Mutations in a nanobody against a Schistosoma PDZ domain-containing protein

The starting design was a nanobody (VHH) modelled with all three CDR loops against its target, a PDZ domain-containing protein from Schistosoma.

Target sequence: MPRKYYARLCTLQKWENYSGYGFSLQATKGKVGHYISEVDQQSPAFAAGLRDGDYVVEVNGVNIVPNQHQEVVQCILKNPSKVSLLVLDPESKAYFENNSINVSKFMVDIEKVYCPAVNPFTSGQKVNGHNELGHNSI

Starting nanobody: QVQLQESGGGLVQAGGSLRLSCAASGSDVSLAVTTWYRQAPGKQREWVATMNVGGDTFYASSVEGRFTLSRDNAKNTVYLQMNSLKPEDTAVYYCNLEDLRGDYWGQGTQVTVSS

The predicted pose of the binder on its target:
């Protein structure tokens, strides 16, 4: 079956009983750019649909591809409670690059995914195990 | 796993100086927001100072001009230089570090300023 290539706009927000967003950011080996790694289960990042290997194009609507690692981390942490990341899975990144397609918030067919405002993993539970949260109603 | 080790507290005369250290492992201080808080007996925890990822510093009005944050990336440590100490600075001082993954706290270090 043909695979549809698209960008995802993942909106993360902090939960009262969870510290941080629960992911790592890695520089792209040998070139500019950054990708998501080590997405913690039951975290805001997980609930927002971030996946290991997602390539980060924009933070809060600003293209950050040419930025240094520290600058990108500062942009993500600038608002203490939320952030929106425009990301590409590896196959979509390769497709858009091979076809010289610019990726931005203005693209058609951006899938929007929102972290729930309240932690669905409830009080007394630590970050552990695998849970799939309801999202992507847009 | 992230651990924070606070040190440098102690007893000092009013007008004296101390330097607190927050040494981190498992998280890079240059990629985190570091905040010092303090808590005196019977009082709520109070914000003291914050260093953002880019190295910009912000201070509570009660300590501005007397306290200075700095960062040594090679030692993965944030420092709070406390000068012109006053009895009202007496508290347990806590280091907080927030990176993309989470929010971490040290054990606290006691600072006691005698008049």
């Amino acid at each position: 079956m043909p695979r549809k290539y698209y960008a995802r706009l993942c909106t993360l927000q902090k939960w009262e009983n969870y510290s941080g967003y629960g992911f790592s950011l890695q520089a792209t080996k040998g070139k500019v750019g950054h990708y998501i790694s080590e997405v913690d289960q039951q975290s805001p990042a997980f609930a927002a649909g971030l996946r290991d290997g997602d390539y980060v194009v924009e933070v809060n609507g600003v293209n950050i591809v040419p930025n240094q690692h520290q600058e990108v981390v500062q942009c993500i942490l600038k608002n203490p409670s939320k952030v929106s990341l425009l990301v590409l899975d590896p196959e979509s990144k390769a497709y858009f690059e091979n076809n010289s397609i610019n990726v931005s918030k203005f693209m058609v067919d951006i899938e929007k995914v929102y972290c729930p405002a309240v932690n669905p993993f409830t009080s007394g539970q630590k970050v552990n195990g695998h849970n799939e949260l309801g999202h992507n109603s847009i | 796993q992230v651990q924070l080790q606070e040190s440098g507290g102690g007893l000092v005369q009013a007008g004296g100086s101390l330097r607190l250290s927050c040494a981190a492992s498992g998280s890079d201080v240059s990629l985190a927001v570091t905040t010092w808080y303090r808590q005196a007996p019977g009082k709520q925890r109070e914000w003291v100072a914050t260093m953002n990822v880019g190295g910009d510093t912000f201070y509570a009005s009660s300590v501005e001009g007397r306290f200075t944050l700095s960062r040594d990336n090679a030692k993965n440590t944030v420092y709070l230089q406390m000068n012109s100490l006053k009895p009202e600075d007496t508290a347990v001082y806590y280091c907080n570090l927030e990176d993309l993954r989470g929010d971490y706290w040290g054990q606290g270090t006691q600072v006691t300023v005698s008049s």

Numbering runs sequentially along each chain and follows no antibody scheme. CDR1 (S30, L31, V33) and CDR2 (V53, G54) lay along the target helix spanning H69 to L77. In CDR3, L100 sat between that helix and target F23, while R101 reached the target's acidic E38 and D40. Binder E98 formed a salt bridge with target K14, and binder D103 rested on target S19.

All structures and binding effects here are model predictions, not experimental findings. Each mutant was made from, and compared with, the best design so far, called the parent.

1. The change was L100D, and the predicted hold on the target was looser. The leucine had packed against target F23, V73, I76 and L77, with its backbone hydrogen-bonded to Y21 and G22. The mutant could not be placed reliably, probably because a carboxylate is costly to bury among hydrophobic side chains.

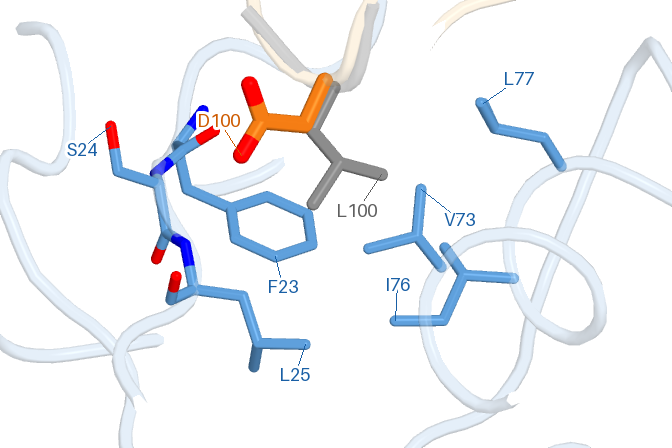
L100D overlaid on the parent's pose near target F23, V73, I76 and L77, with the old side chain gray, the new one orange and target residues blue. These views use one predicted model apiece and draw its polar contacts as dashes; the text follows the consensus of the predictions, so the two can differ.

2. With R101G, the nanobody was predicted to bind more loosely than the parent. The arginine had formed salt bridges with target E38 and D40 and hydrogen bonds to S24 and the E38 backbone. Glycine offers none of that side-chain chemistry, and no dependable binding mode emerged.

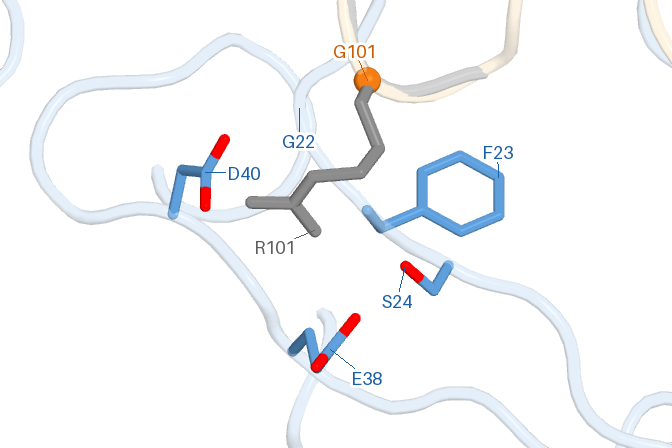
R101G overlaid on the parent's pose, with target G22, S24, E38 and D40.

3. The predicted effect of R101L was weaker binding. Again the model settled on no convincing complex. Leucine supplies bulk but can neither pair with the target's acids nor hydrogen-bond to its S24, suggesting that filling the space was not enough.

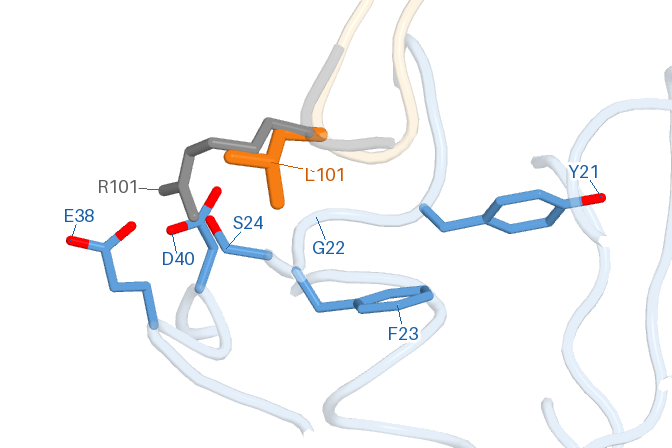
R101L overlaid on the parent's pose, with target F23, S24, E38 and D40.

4. The L100G mutant was predicted to reduce affinity. Its position on the target was uncertain. Glycine introduces no charge, so the probable cost was emptying the hydrophobic pocket around target F23, perhaps along with a floppier CDR3.

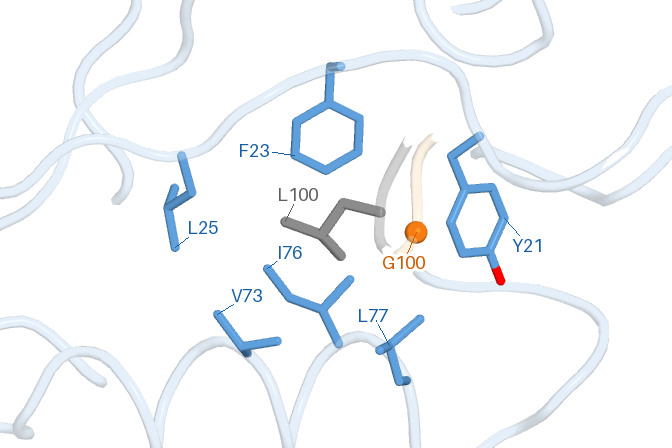
L100G overlaid on the parent's pose, with target F23, V73, I76 and L77.

5. L31I and D99E were made together, and the modelled grip loosened. Binder L31 had packed on target H69, Q70 and V73, whereas D99 only grazed L77. Both substitutions are conservative, yet the mutant had no trustworthy pose, and the loss could not be assigned to either. The starting design remained the parent.

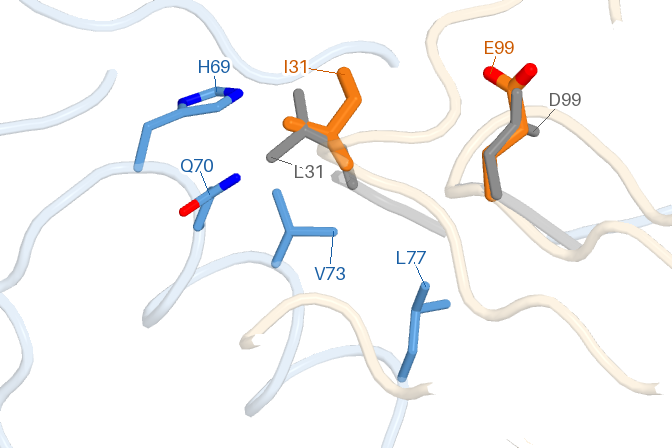
L31I and D99E, with target H69, Q70, V73 and L77.

6. D103I gave a much tighter predicted binder than the parent. The aspartate had packed on target S19, while the isoleucine only brushed S19, G20 and N136, so the contacts do not explain the gain. Shedding a negative charge or altering the shape of CDR3 may have helped. D103I was carried forward.

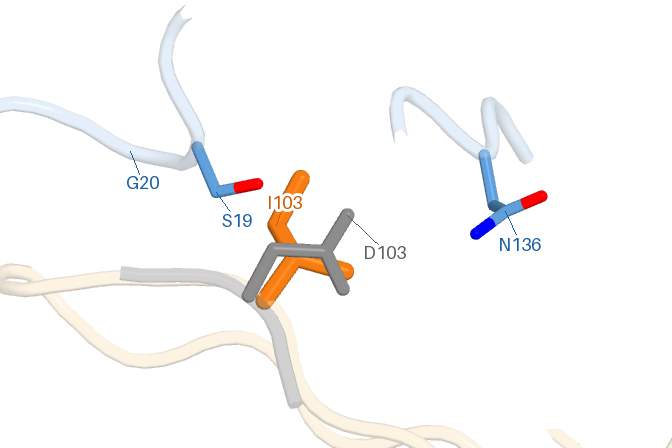
D103I, with target S19, G20 and N136.

7. G54L was expected to strengthen binding. In the parent, this CDR2 glycine scarcely met target Q74, but leucine lay across Q70, E71 and Q74. Those polar residues have aliphatic stems, which plausibly gave it a surface to cover. Elsewhere, binder L100 gained packing on target L25, and binder L31 lost contact with V73. This mutant became the parent.

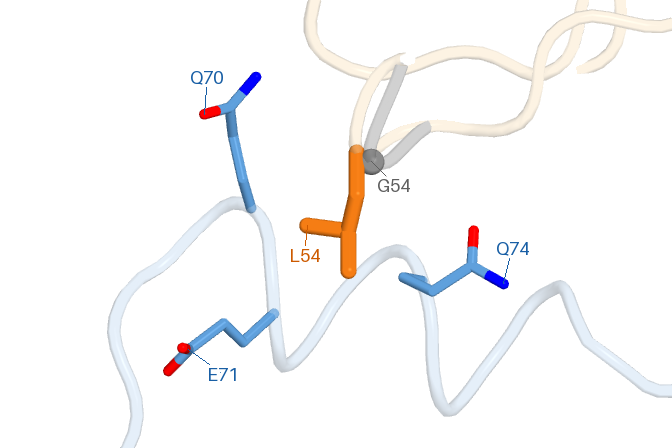
G54L, with target Q70, E71 and Q74.

8. The double mutant N52D, G102S was predicted to enhance affinity. Binder N52 had simply packed on target Q74, and aspartate added a hydrogen bond to it. G102 had been only marginally in contact with the target, whereas serine packed on S19 and hydrogen-bonded to its backbone. Binder R101 also gained a backbone hydrogen bond with target Y21. Either small polar side chain could have contributed, and both were kept.

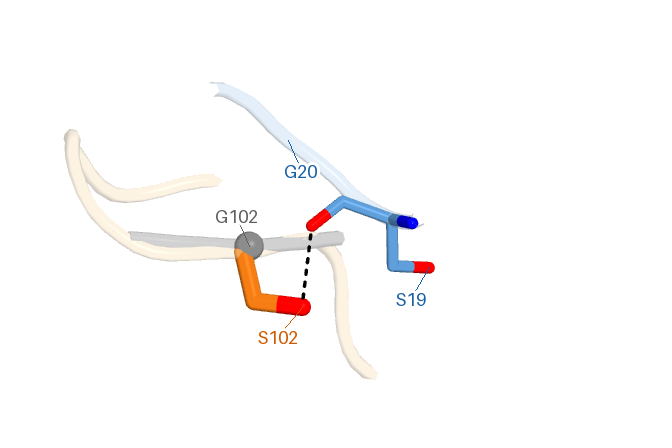
G102S, with target S19 and G20.

9. Next came D99E alone, with a looser predicted hold on the target. Glutamate, like aspartate, only skimmed target L77, but binder R101 lost its backbone bond with target Y21. The longer side chain may have disturbed the conformation of CDR3. The parent retained D99.

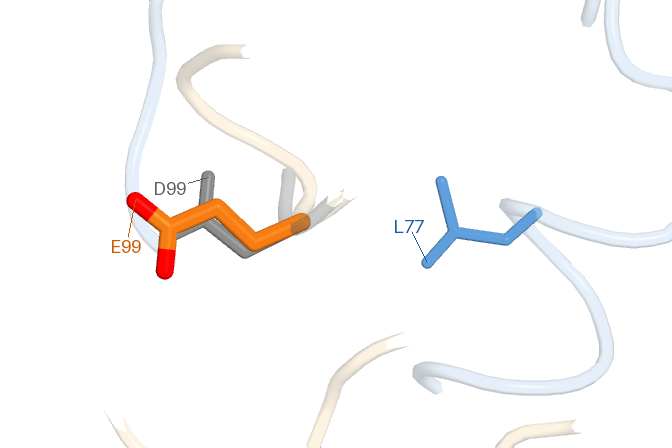
D99E, with target L77.

10. With D52H, the nanobody was modelled to bind about as tightly as the parent. Histidine preserved the hydrogen bond and packing with target Q74, and also packed on L77 and bonded to its backbone. Binder L54 gained a backbone hydrogen bond to Q74. The extra contacts brought no net benefit, though the result suggested that position 52 did not need a negative charge. D52 stayed.

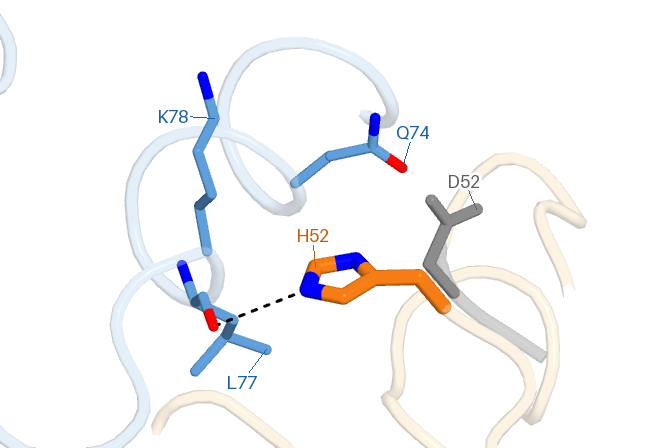
D52H, with target Q74, L77 and K78.

11. The computed effect of R101H was much weaker binding. In this parent, the arginine's backbone paired with target Y21, G22 and F23 while its side chain engaged S24, E38 and D40. Histidine is shorter and mostly uncharged at neutral pH, so it presumably could not replace the salt bridges. No reliable complex was found.

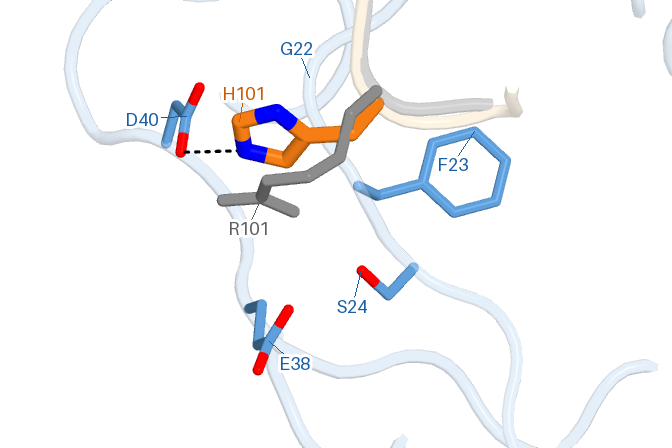
R101H, with target G22, F23, S24, E38 and D40.

12. The R101W mutant was predicted to lower affinity. Tryptophan kept the backbone bonds with target G22 and F23 and packed on those residues and on E38 and D40. However, the salt bridges and the hydrogen bonds to Y21, S24 and the E38 backbone were gone. A broad ring apparently made up only partly for a long, positively charged donor, and R101 was retained.

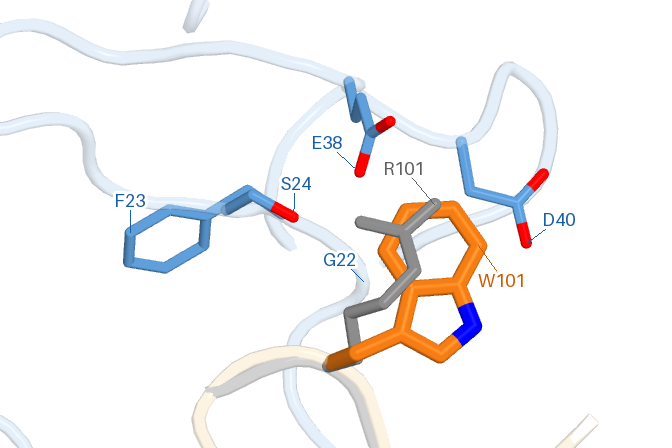
R101W, with target G22, F23, S24, E38 and D40.

13. The change was L100F, and the computed hold was far looser. Leucine had fitted among target F23, L25, V73, I76 and L77, whereas the mutant could not be positioned with any certainty. Phenylalanine is also hydrophobic, so its larger, rigid ring was probably the wrong shape for the pocket.

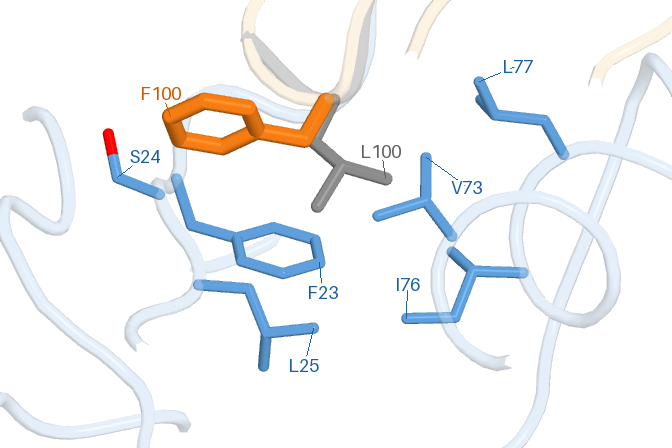
L100F overlaid on the parent's pose, with target F23, L25, V73, I76 and L77.

14. Combining E98F with I103D gave a much looser predicted binder. Phenylalanine packed on target K14, L77 and P80 but gave up the glutamate's salt bridge to K14. The restored aspartate hydrogen-bonded to target S19, which isoleucine had hardly contacted. The result agreed with the earlier preference for isoleucine at 103, but the cost of losing the salt bridge could not be separated out. Neither mutation was kept.

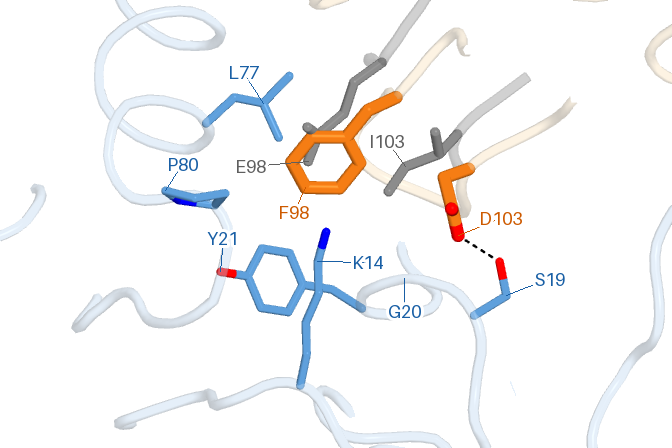
E98F and I103D, with target K14, S19, G20, L77 and P80.

15. L31T together with V53G was expected to weaken binding greatly. Threonine made a backbone hydrogen bond to target Q74 but lost the leucine's packing on H69 and Q70. Glycine retained the backbone bonds to Q70 and Q74 but lost the valine's packing on Q70, V73 and Q74. Binder D52 also lost its hydrogen bond to Q74. Stripping hydrophobic cover from the helix was the probable cause, though each mutation's share was unknown. Both were dropped.

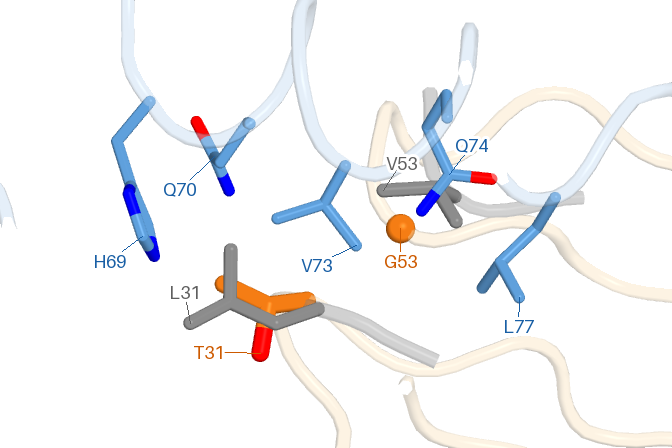
L31T and V53G, with target H69, Q70, V73, Q74 and L77.

16. The double mutant E98D, L100W was predicted to reduce affinity sharply. It yielded no credible arrangement on the target. Tryptophan may have overfilled the leucine's pocket, as phenylalanine seemed to, and the shorter aspartate may have struggled to reach target K14. The two effects could not be disentangled.

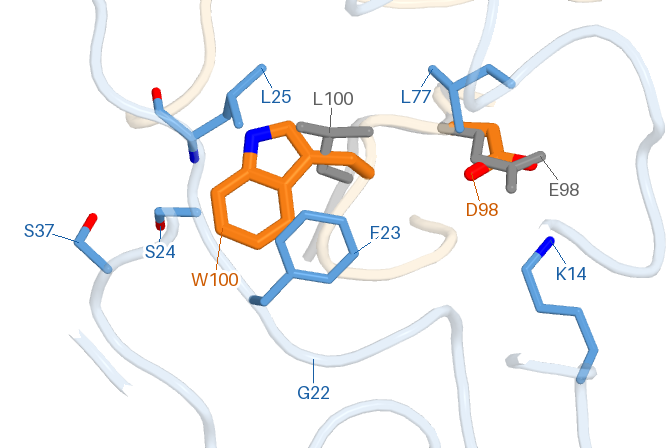
E98D and L100W overlaid on the parent's pose, with target K14, F23, L25 and L77.

17. The mutation was L100V, and the modelled hold was looser. Valine still packed on target F23 and V73 but no longer reached L25, I76 or L77, and binder L54 lost contact with target E71. Valine seemed to have suitable chemistry but too little length to fill the pocket, so L100 stayed.

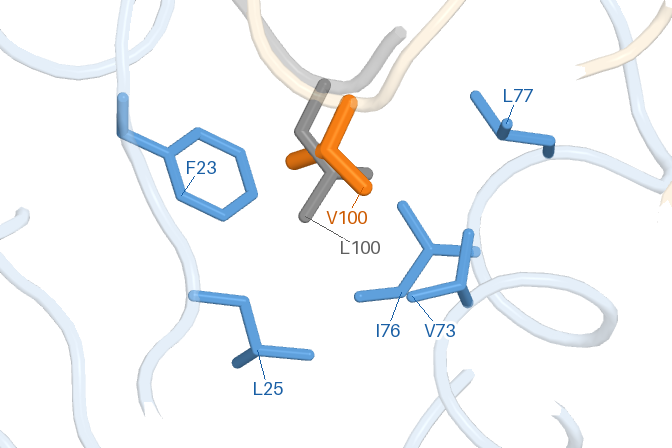
L100V, with target F23, L25, V73, I76 and L77.

The best design overall was mutant 8, carrying N52D, G54L, G102S and D103I. It was predicted to bind far better than the starting design, with a confidently modelled interface.

Final nanobody: QVQLQESGGGLVQAGGSLRLSCAASGSDVSLAVTTWYRQAPGKQREWVATMDVLGDTFYASSVEGRFTLSRDNAKNTVYLQMNSLKPEDTAVYYCNLEDLRSIYWGQGTQVTVSS

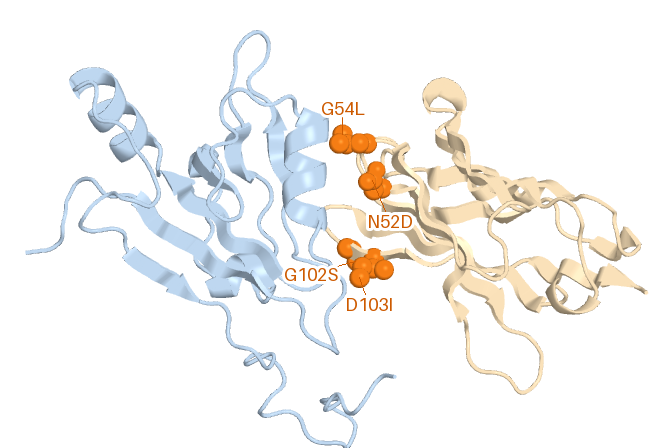
The final complex, with the target pale blue, the binder pale orange and side chains that differ from the start shown as orange spheres.

What this target wanted most clearly, according to the predictions, was a hydrophobic anchor beside a charged one in CDR3. They favored leucine at binder position 100, in the pocket formed by target F23, L25, V73, I76 and L77, over smaller, aromatic or acidic replacements. At 101 they favored arginine, with its backbone paired to the target's Y21–F23 loop and its side chain engaging S24, E38 and D40. No substitute tried there matched it.

Along the target helix, the predictions favored aliphatic side chains at binder 31, 53 and 54, with the cleanest evidence for leucine at 54. Position 52 accepted aspartate or histidine as a hydrogen-bonding partner for target Q74. Serine at binder 102, against target S19, and glutamate at 98, against target K14, belonged to the best design, although neither was tested alone. The predictions also argued against lengthening binder D99 to glutamate and against aspartate at 103, where isoleucine did much better despite making little contact with the target.